# Greasy Centre, Charged Rim: Redesigning a Minibinder Interface

A protein surface that is oily in the middle and charged at the edges sets a binder two tasks. It must cover the oily part with side chains that lose little by leaving water, and it must meet each charge at the rim with its opposite. The target here, a DUF2063 domain-containing protein from Iodobacter, presents such a surface to an 86-residue minibinder. All structures and outcomes below were computed; none has been checked at the bench.

Target sequence: MDLHTWQRDLQASILTSSDQIQLPLHKGSIHREREIAIYADGYFLRLAEALQTNYPALFQILGDEDFYTLARAYLAAHPSSHPSIRWFGDQLAAFLKQEHPYAAVPIFAELAAFEWALRHTIDAADALLLTLENLQAIPSQNWALLCFKLHPSLSILSLAWNAPKVWQAIMAEQAPPAPKIHTQSYLIWRKPDLTVNWRSASPAEIHALALLASGANFSVICEGLLRYDLGDTPLAAARFLHQWIEQGLISRA

Starting minibinder: MAKKKYKVSANINPKDDPDDAYAFVDIKEGGKNRYLPAPIVEDDDGELFLEKDGGSKNRRFKLDVDEDDDGELVYSATLVKEDDDD

On the target, I61, V105, P106, I107, F108, W161, V166, P176 and P179 formed the greasy centre. D64, E65 and D66 made one edge acidic, while K180 placed a positive charge at another. The starting binder laid Y22 and F24 of strand 1 and Y35 and P37 of strand 2 over the centre. R34 and K52 faced D66, and S56 faced E65. Edits were made to the best design so far, called the reference, and a mutant replaced it only if it was predicted to be better.

## G54V/S56P

Both edits fell in the loop after strand 3. In the reference, G54 only grazed the target's D66 and P101, whereas S56 hydrogen-bonded to E65 and rested against it.

The interface with the target after G54V/S56P was predicted to be far less stable, and the reference stayed. The model did not settle on a trustworthy placement, so there were no new contacts to read. Proline has no side-chain hydroxyl to replace serine's, which may have contributed, but the two edits cannot be separated.

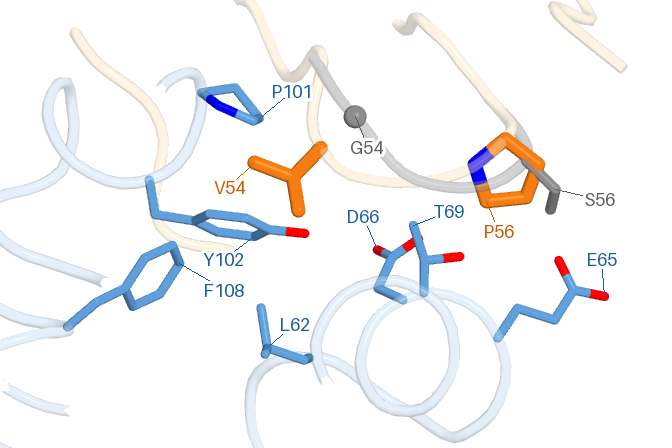
Binder edits G54V and S56P near target residues L62, E65, D66, T69, P101, Y102 and F108, with the old side chains gray, the new ones orange and the target blue. Here and below, any dashes link polar atoms that lie close in one sampled model; the text follows the consensus of the predictions, so the two can differ.

## S9T/Y35S

S9, in a loop near the binder's N-terminus, made a side-chain hydrogen bond to the backbone of the target's A178. Y35, on strand 2, covered Q174, A175 and P176.

Variant S9T/Y35S behaved in the model as a badly compromised binder, and the reference was kept. Again no reliable pose emerged. Serine is much smaller than tyrosine and has no aromatic ring, so a loss of cover over A175 and P176 is a reasonable suspicion, though S9T may share the blame.

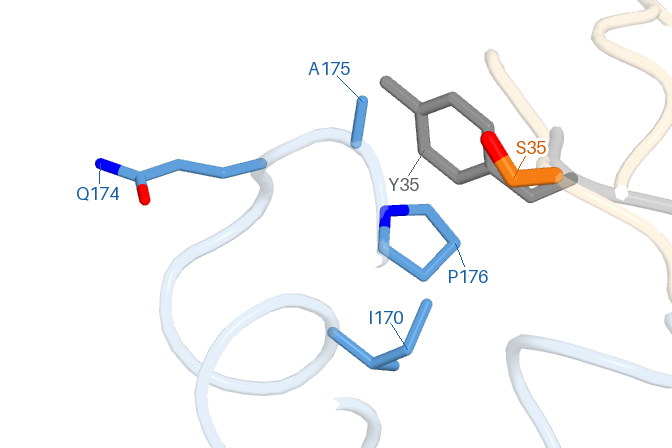
Binder edit Y35S laid onto the earlier design's pose, near target residues I170, Q174, A175 and P176.

## G55E/S56F

This mutant returned to the loop facing the acidic edge. G55 brushed D66 and T69 of the target, and S56 still held its hydrogen bond to E65.

G55E/S56F, when placed in the reference, was predicted to shift binding strongly in the unfavorable direction, so it was not carried forward. No dependable pose was available to show why. One plausible reason is charge: G55E brought a negative side chain towards a target edge that was already negative. S56F also removed a hydroxyl, and its share is unknown.

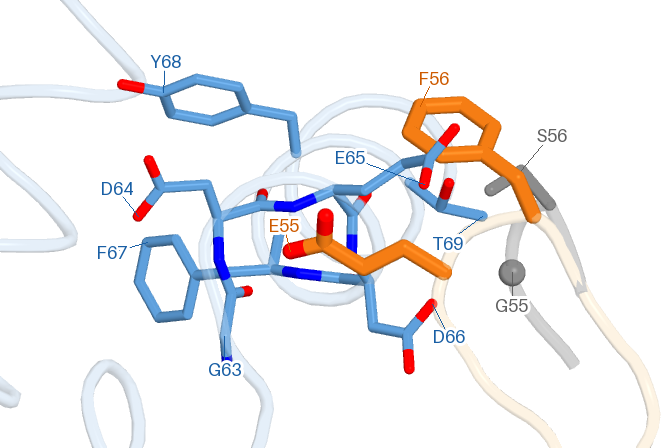
Binder edits G55E and S56F laid onto the earlier design's pose, near target residues G63, D64, E65, D66, F67, Y68 and T69.

## Y22M/F24H

Here both aromatic residues of strand 1 changed. Y22 lay against the target's V105, P106, I107, W161 and P179, and F24 against I61, V166, P176 and P179.

The computed annotation for Y22M/F24H was strongly affinity-reducing, and the reference remained in place. The pose was too uncertain to interpret. Histidine is more polar than phenylalanine and probably suits a greasy surface less well; methionine is nonpolar but lacks an aromatic ring. The mutant does not show which edit mattered more.

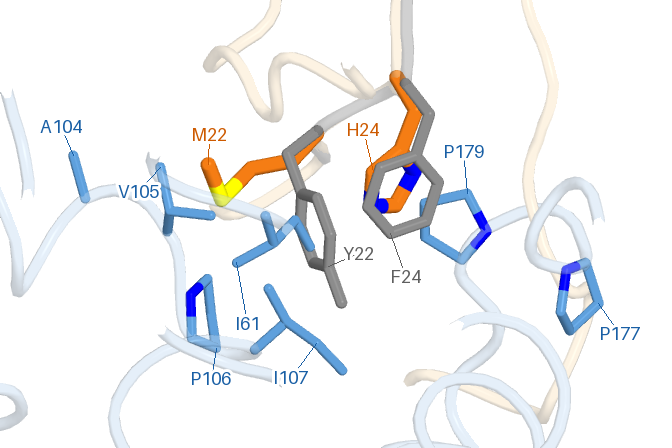
Binder edits Y22M and F24H laid onto the earlier design's pose, near target residues I61, A104, V105, P106, I107, P177 and P179.

## N11D/N33K/P37I

N11, in the N-terminal loop, skimmed A178, P179 and K180 of the target. N33, on strand 2, had no lasting contact, and P37, on the same strand, sat against I61 and F108.

Summary for N11D/N33K/P37I: a predicted improvement, and the new reference. D11 formed a salt bridge with K180, K33 lightly touched Q60 and E173, and I37 kept its old partners while adding V105 and P179. Elsewhere, Y22 gained a hydrogen bond to the backbone of A104, while R34 lost its salt bridge with D66. Opposite charges at K180 and a nonpolar side chain over the centre both make chemical sense, but the gain belongs to the three edits together.

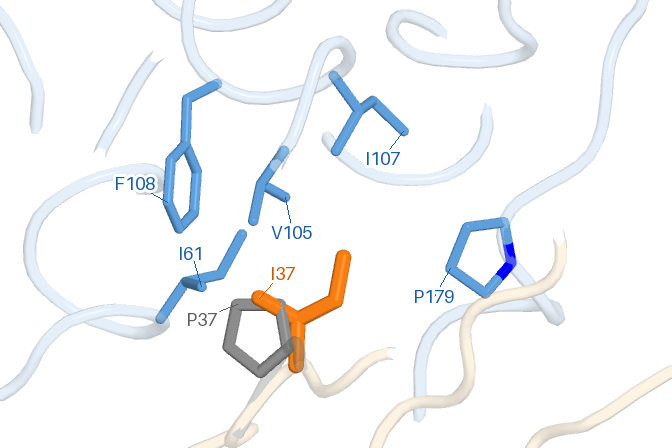
Binder edit P37I near target residues I61, V105, I107, F108 and P179.

## Y22L/R34L

In this reference, Y22 combined its hydrogen bond to A104's backbone with packing on V105, P106, W161 and P179. R34, on strand 2, lay against Q60 and G63 and formed a salt bridge with D64.

The interface with the target after Y22L/R34L was predicted to be less stable, and the reference was retained. L22 still covered the greasy residues and added I107, but L34 merely skimmed Q60 and G63. Leucine carries no charge to pair with an aspartate, a likely cost at this edge. D11's salt bridge with K180 also disappeared, and the separate effects remain unresolved.

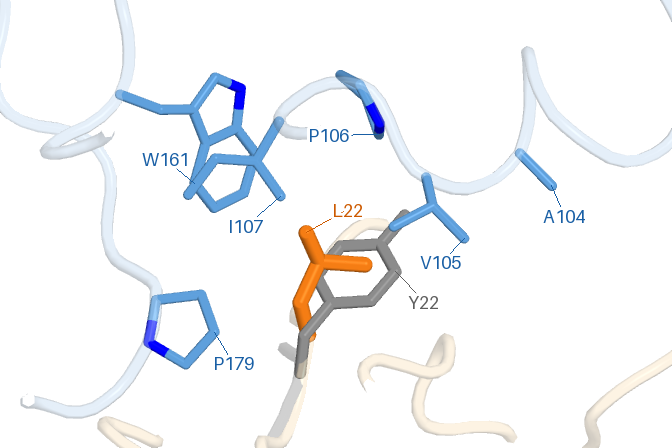
Binder edit Y22L near target residues A104, V105, P106, I107, W161 and P179.

## D20L/Y22F

D20, in the loop before strand 1, only brushed the target's W161. Y22 had the contacts just described, including the hydrogen bond to A104's backbone.

Variant D20L/Y22F behaved in the model as an improved binder and became the reference. L20 now packed against W161. F22 gave up the hydrogen bond but kept V105, P106, W161 and P179. A nonpolar side chain probably suits W161 better than a charged one, although this mutant alone cannot say how the gain was divided.

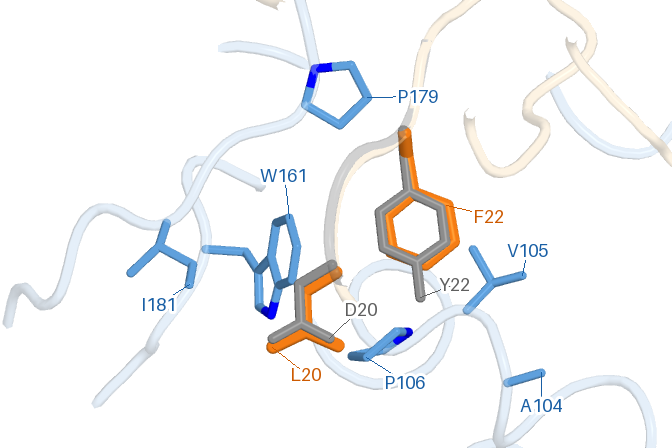
Binder edits D20L and Y22F near target residues A104, V105, P106, W161, P179 and I181.

## S9W/R34S/I37Y

S9 now hydrogen-bonded to the backbone of the target's P176. R34 packed on F59, Q60 and G63 and paired with D64, while I37 covered V105, F108 and P179.

S9W/R34S/I37Y, when placed in the reference, was predicted to shift binding sharply for the worse, so the reference stood. No pose was clear enough to supply contacts. R34S removed a positive charge from the acidic edge, a probable penalty, but the large changes at S9 and I37 could matter as much.

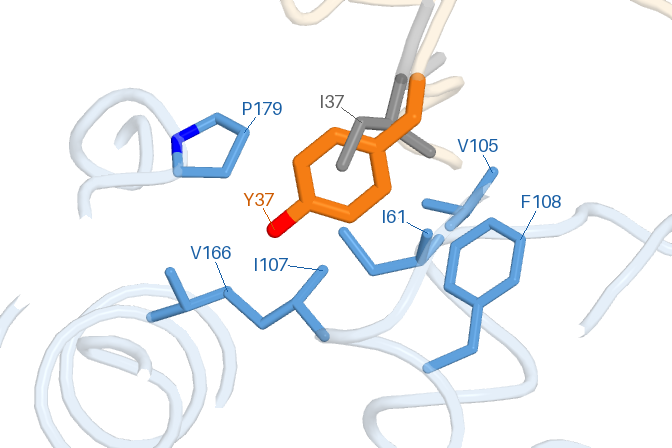
Binder edit I37Y near target residues I61, V105, I107, F108, V166 and P179.

## L20F/Y35F

L20 rested on W161. Y35 packed on I170, A175 and P176 of the target, and its backbone hydrogen-bonded to that of Q60.

The predicted annotation for L20F/Y35F was affinity-reducing, and the reference did not change. Yet F20 still packed on W161, and F35 kept every listed contact of its predecessor. The contacts therefore do not explain the drop, nor do they assign it to either edit.

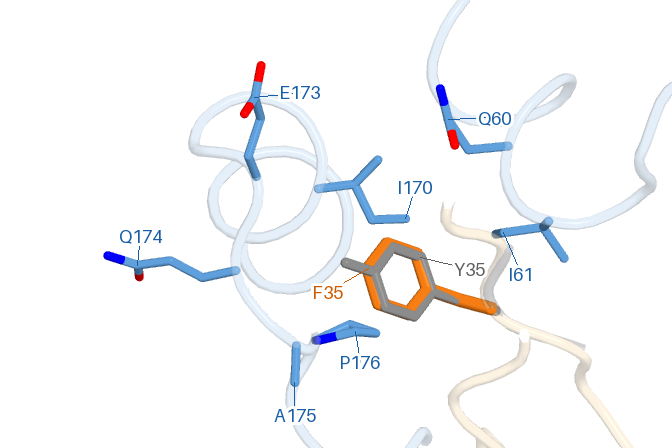
Binder edit Y35F near target residues Q60, I61, I170, E173, Q174, A175 and P176.

## L20R/F24Q/E29A

L20 packed on W161, and F24 covered the target's I61, V166, P176 and P179. E29, also on strand 1, just touched G63 and D64.

Summary for L20R/F24Q/E29A: a large predicted setback, with the reference unchanged. R20 only grazed W161 and I181, Q24 kept P176 alone, and A29 had no lasting contact. Glutamine's polar side chain is probably a poor match for the greasy centre, although the three edits were never separated.

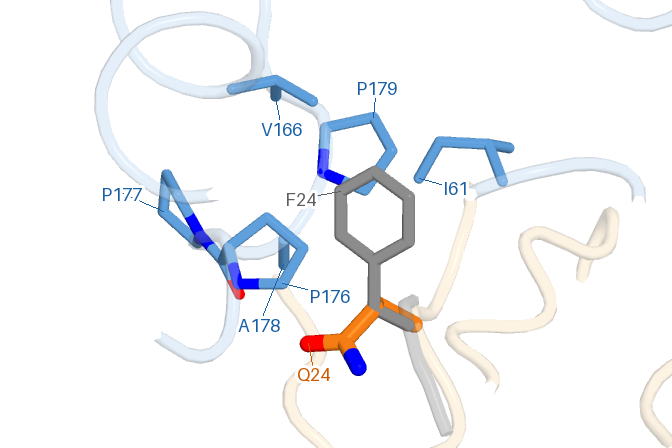
Binder edit F24Q near target residues I61, V166, P176, P177, A178 and P179.

## A10V/K32R

A10, in the N-terminal loop, barely met A178 of the target. K32, at the start of strand 2, had no steady partner.

The interface with the target after A10V/K32R was predicted to be more stable, and this mutant became the reference. R32 packed on F59 and formed a salt bridge with D64, while V10 touched A178 as lightly as before. D16 also gained a salt bridge with K180. The new pairing of opposite charges at D64 is the likeliest source of benefit, but a contribution from A10V cannot be excluded.

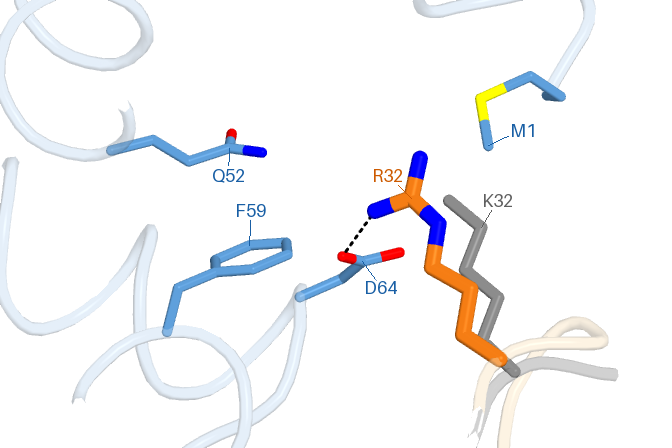
Binder edit K32R near target residues M1, Q52, F59 and D64.

## K33S

This single edit tested K33 on strand 2, which did no more than brush the target's Q60.

Variant K33S behaved in the model as a compromised binder, and the reference was kept. S33 touched nothing steadily. Elsewhere, R32 lost its salt bridge with D64, and D16 lost its own with K180. Lysine's positive charge may help near an acidic edge even without a firm contact, but that is only an inference.

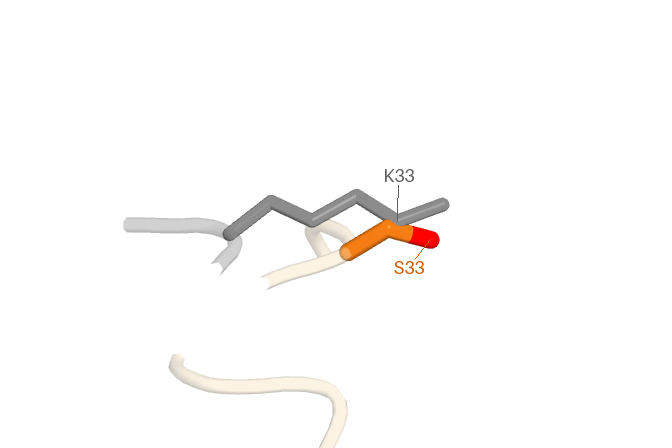
Binder edit K33S, with no target residue close enough to be drawn.

## F22Y

F22 packed on the target's V105, P106, W161 and P179. The edit restored the hydroxyl that tyrosine had carried at this position.

F22Y, when placed in the reference, was predicted to shift binding strongly in the unfavorable direction, and F22 stayed. Y22 kept the packing and regained the hydrogen bond to A104's backbone. Meanwhile L20 lost W161, and D11 and D16 lost K180. A polar hydroxyl may be costly in such greasy surroundings, but the contacts do not fully account for so large a drop.

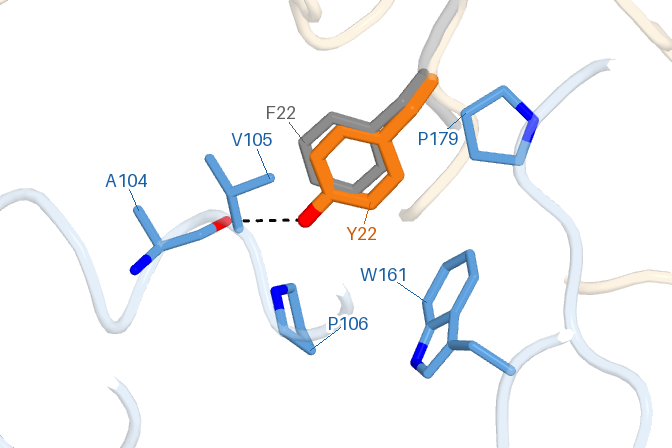
Binder edit F22Y near target residues A104, V105, P106, W161 and P179.

## Y35F

Now Y35F was made alone. Y35 packed on Q60, I170, A175 and P176, its side chain hydrogen-bonded to the backbone of Q174, and its backbone bonded to that of Q60.

The model's annotation for Y35F was affinity-reducing, so Y35 remained in the reference. F35 still covered I170, Q174, A175 and P176, but both hydrogen bonds were gone, as were the contacts of D11 and D16 with K180. Phenylalanine has no hydroxyl with which to replace the side-chain bond, a likely part of the loss.

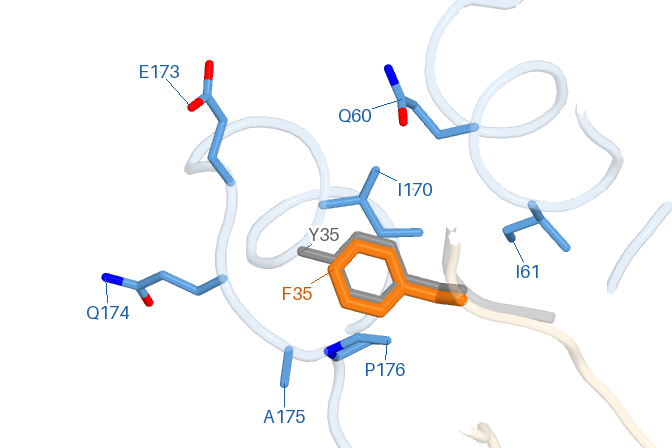
Binder edit Y35F, made alone, near target residues Q60, I61, I170, E173, Q174, A175 and P176.

## N13D

N13, in the N-terminal loop, lightly touched the target's K180.

Summary for N13D: a predicted improvement, adopted as the reference. D13 touched K180 no more firmly than N13 had, while D11 gained a backbone hydrogen bond to K180. A negative charge near a lysine is favorable in principle, which may explain the benefit even without a direct salt bridge.

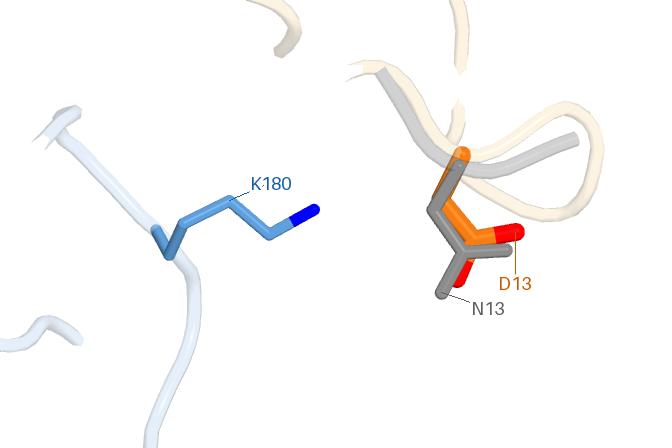
Binder edit N13D near target residue K180.

## V10A/G54V/S56P

V10 barely touched A178, and G54 had no steady contact. S56 was busier: it hydrogen-bonded to E65 and D66, packed on E65, and made a backbone hydrogen bond to D66.

The interface with the target after V10A/G54V/S56P was predicted to be far less stable, and the reference held. This time the contacts could be read. V54 packed on P101, Y102 and F108, and P56 on E65, D66 and T69, but S56's hydrogen bonds were lost. Added packing evidently did not compensate in the model; losing serine's polar contacts is a likely reason, though not an isolated one.

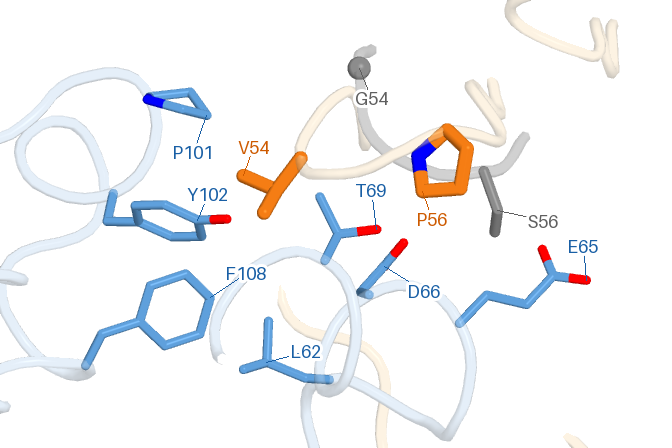
Binder edits G54V and S56P near target residues L62, E65, D66, T69, P101, Y102 and F108.

## The final design

The best design was the N13D mutant, which also carried A10V, N11D, D20L, Y22F, K32R, N33K and P37I. It was predicted to be far better than the starting binder.

Final minibinder: MAKKKYKVSVDIDPKDDPDLAFAFVDIKEGGRKRYLIAPIVEDDDGELFLEKDGGSKNRRFKLDVDEDDDGELVYSATLVKEDDDD

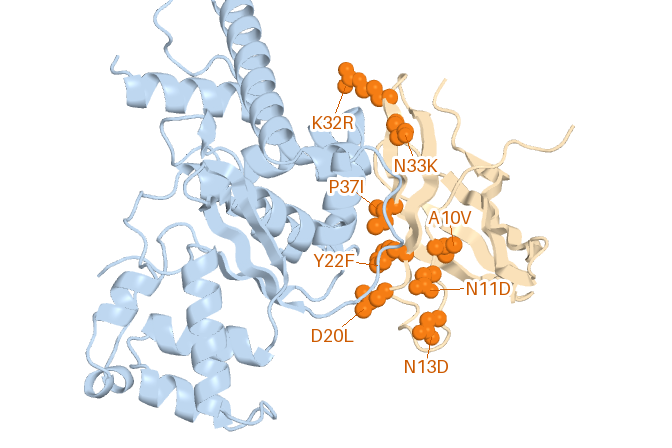
The whole final complex, with the target pale blue, the binder pale orange and the side chains that differ from the start shown as orange spheres.

## What this target wants from a binder

Over the greasy centre, the predictions favor nonpolar side chains of the right shape. Position 22 gives the clearest lesson: phenylalanine was preferred to tyrosine when that edit was made alone, even though tyrosine gained a hydrogen bond. Phenylalanine at 24, leucine at 20 and isoleucine at 37 fit the same picture, but their alternatives were tried only alongside other edits. Position 35 differs. There tyrosine was favored over phenylalanine, so an aromatic ring with a hydroxyl seems best.

At the acidic edge, the predictions favor positive charge. Lysine at 33 was preferred to serine in a single edit, while arginine at 32 and 34 has support only from combined edits. K52, which paired with D66, was never varied. Near K180 the preference reverses: aspartate at 13 helped on its own, and aspartate at 11 arrived in a favorable group.

Serine is the safest choice at 9 and 56, where it made hydrogen bonds and every replacement tried came in a mutant that fared much worse. Glycine at 54 and 55 is likewise best left alone, though neither was tested separately.

What to avoid, then, is polarity over the centre without a clear role, negative charge added beside D64, E65 and D66, and bulk that costs the 56 loop its hydrogen bonds. A new contact is not proof of a better interface: F22Y gained a hydrogen bond and V54 gained packing, yet both mutants were predicted to bind far less well.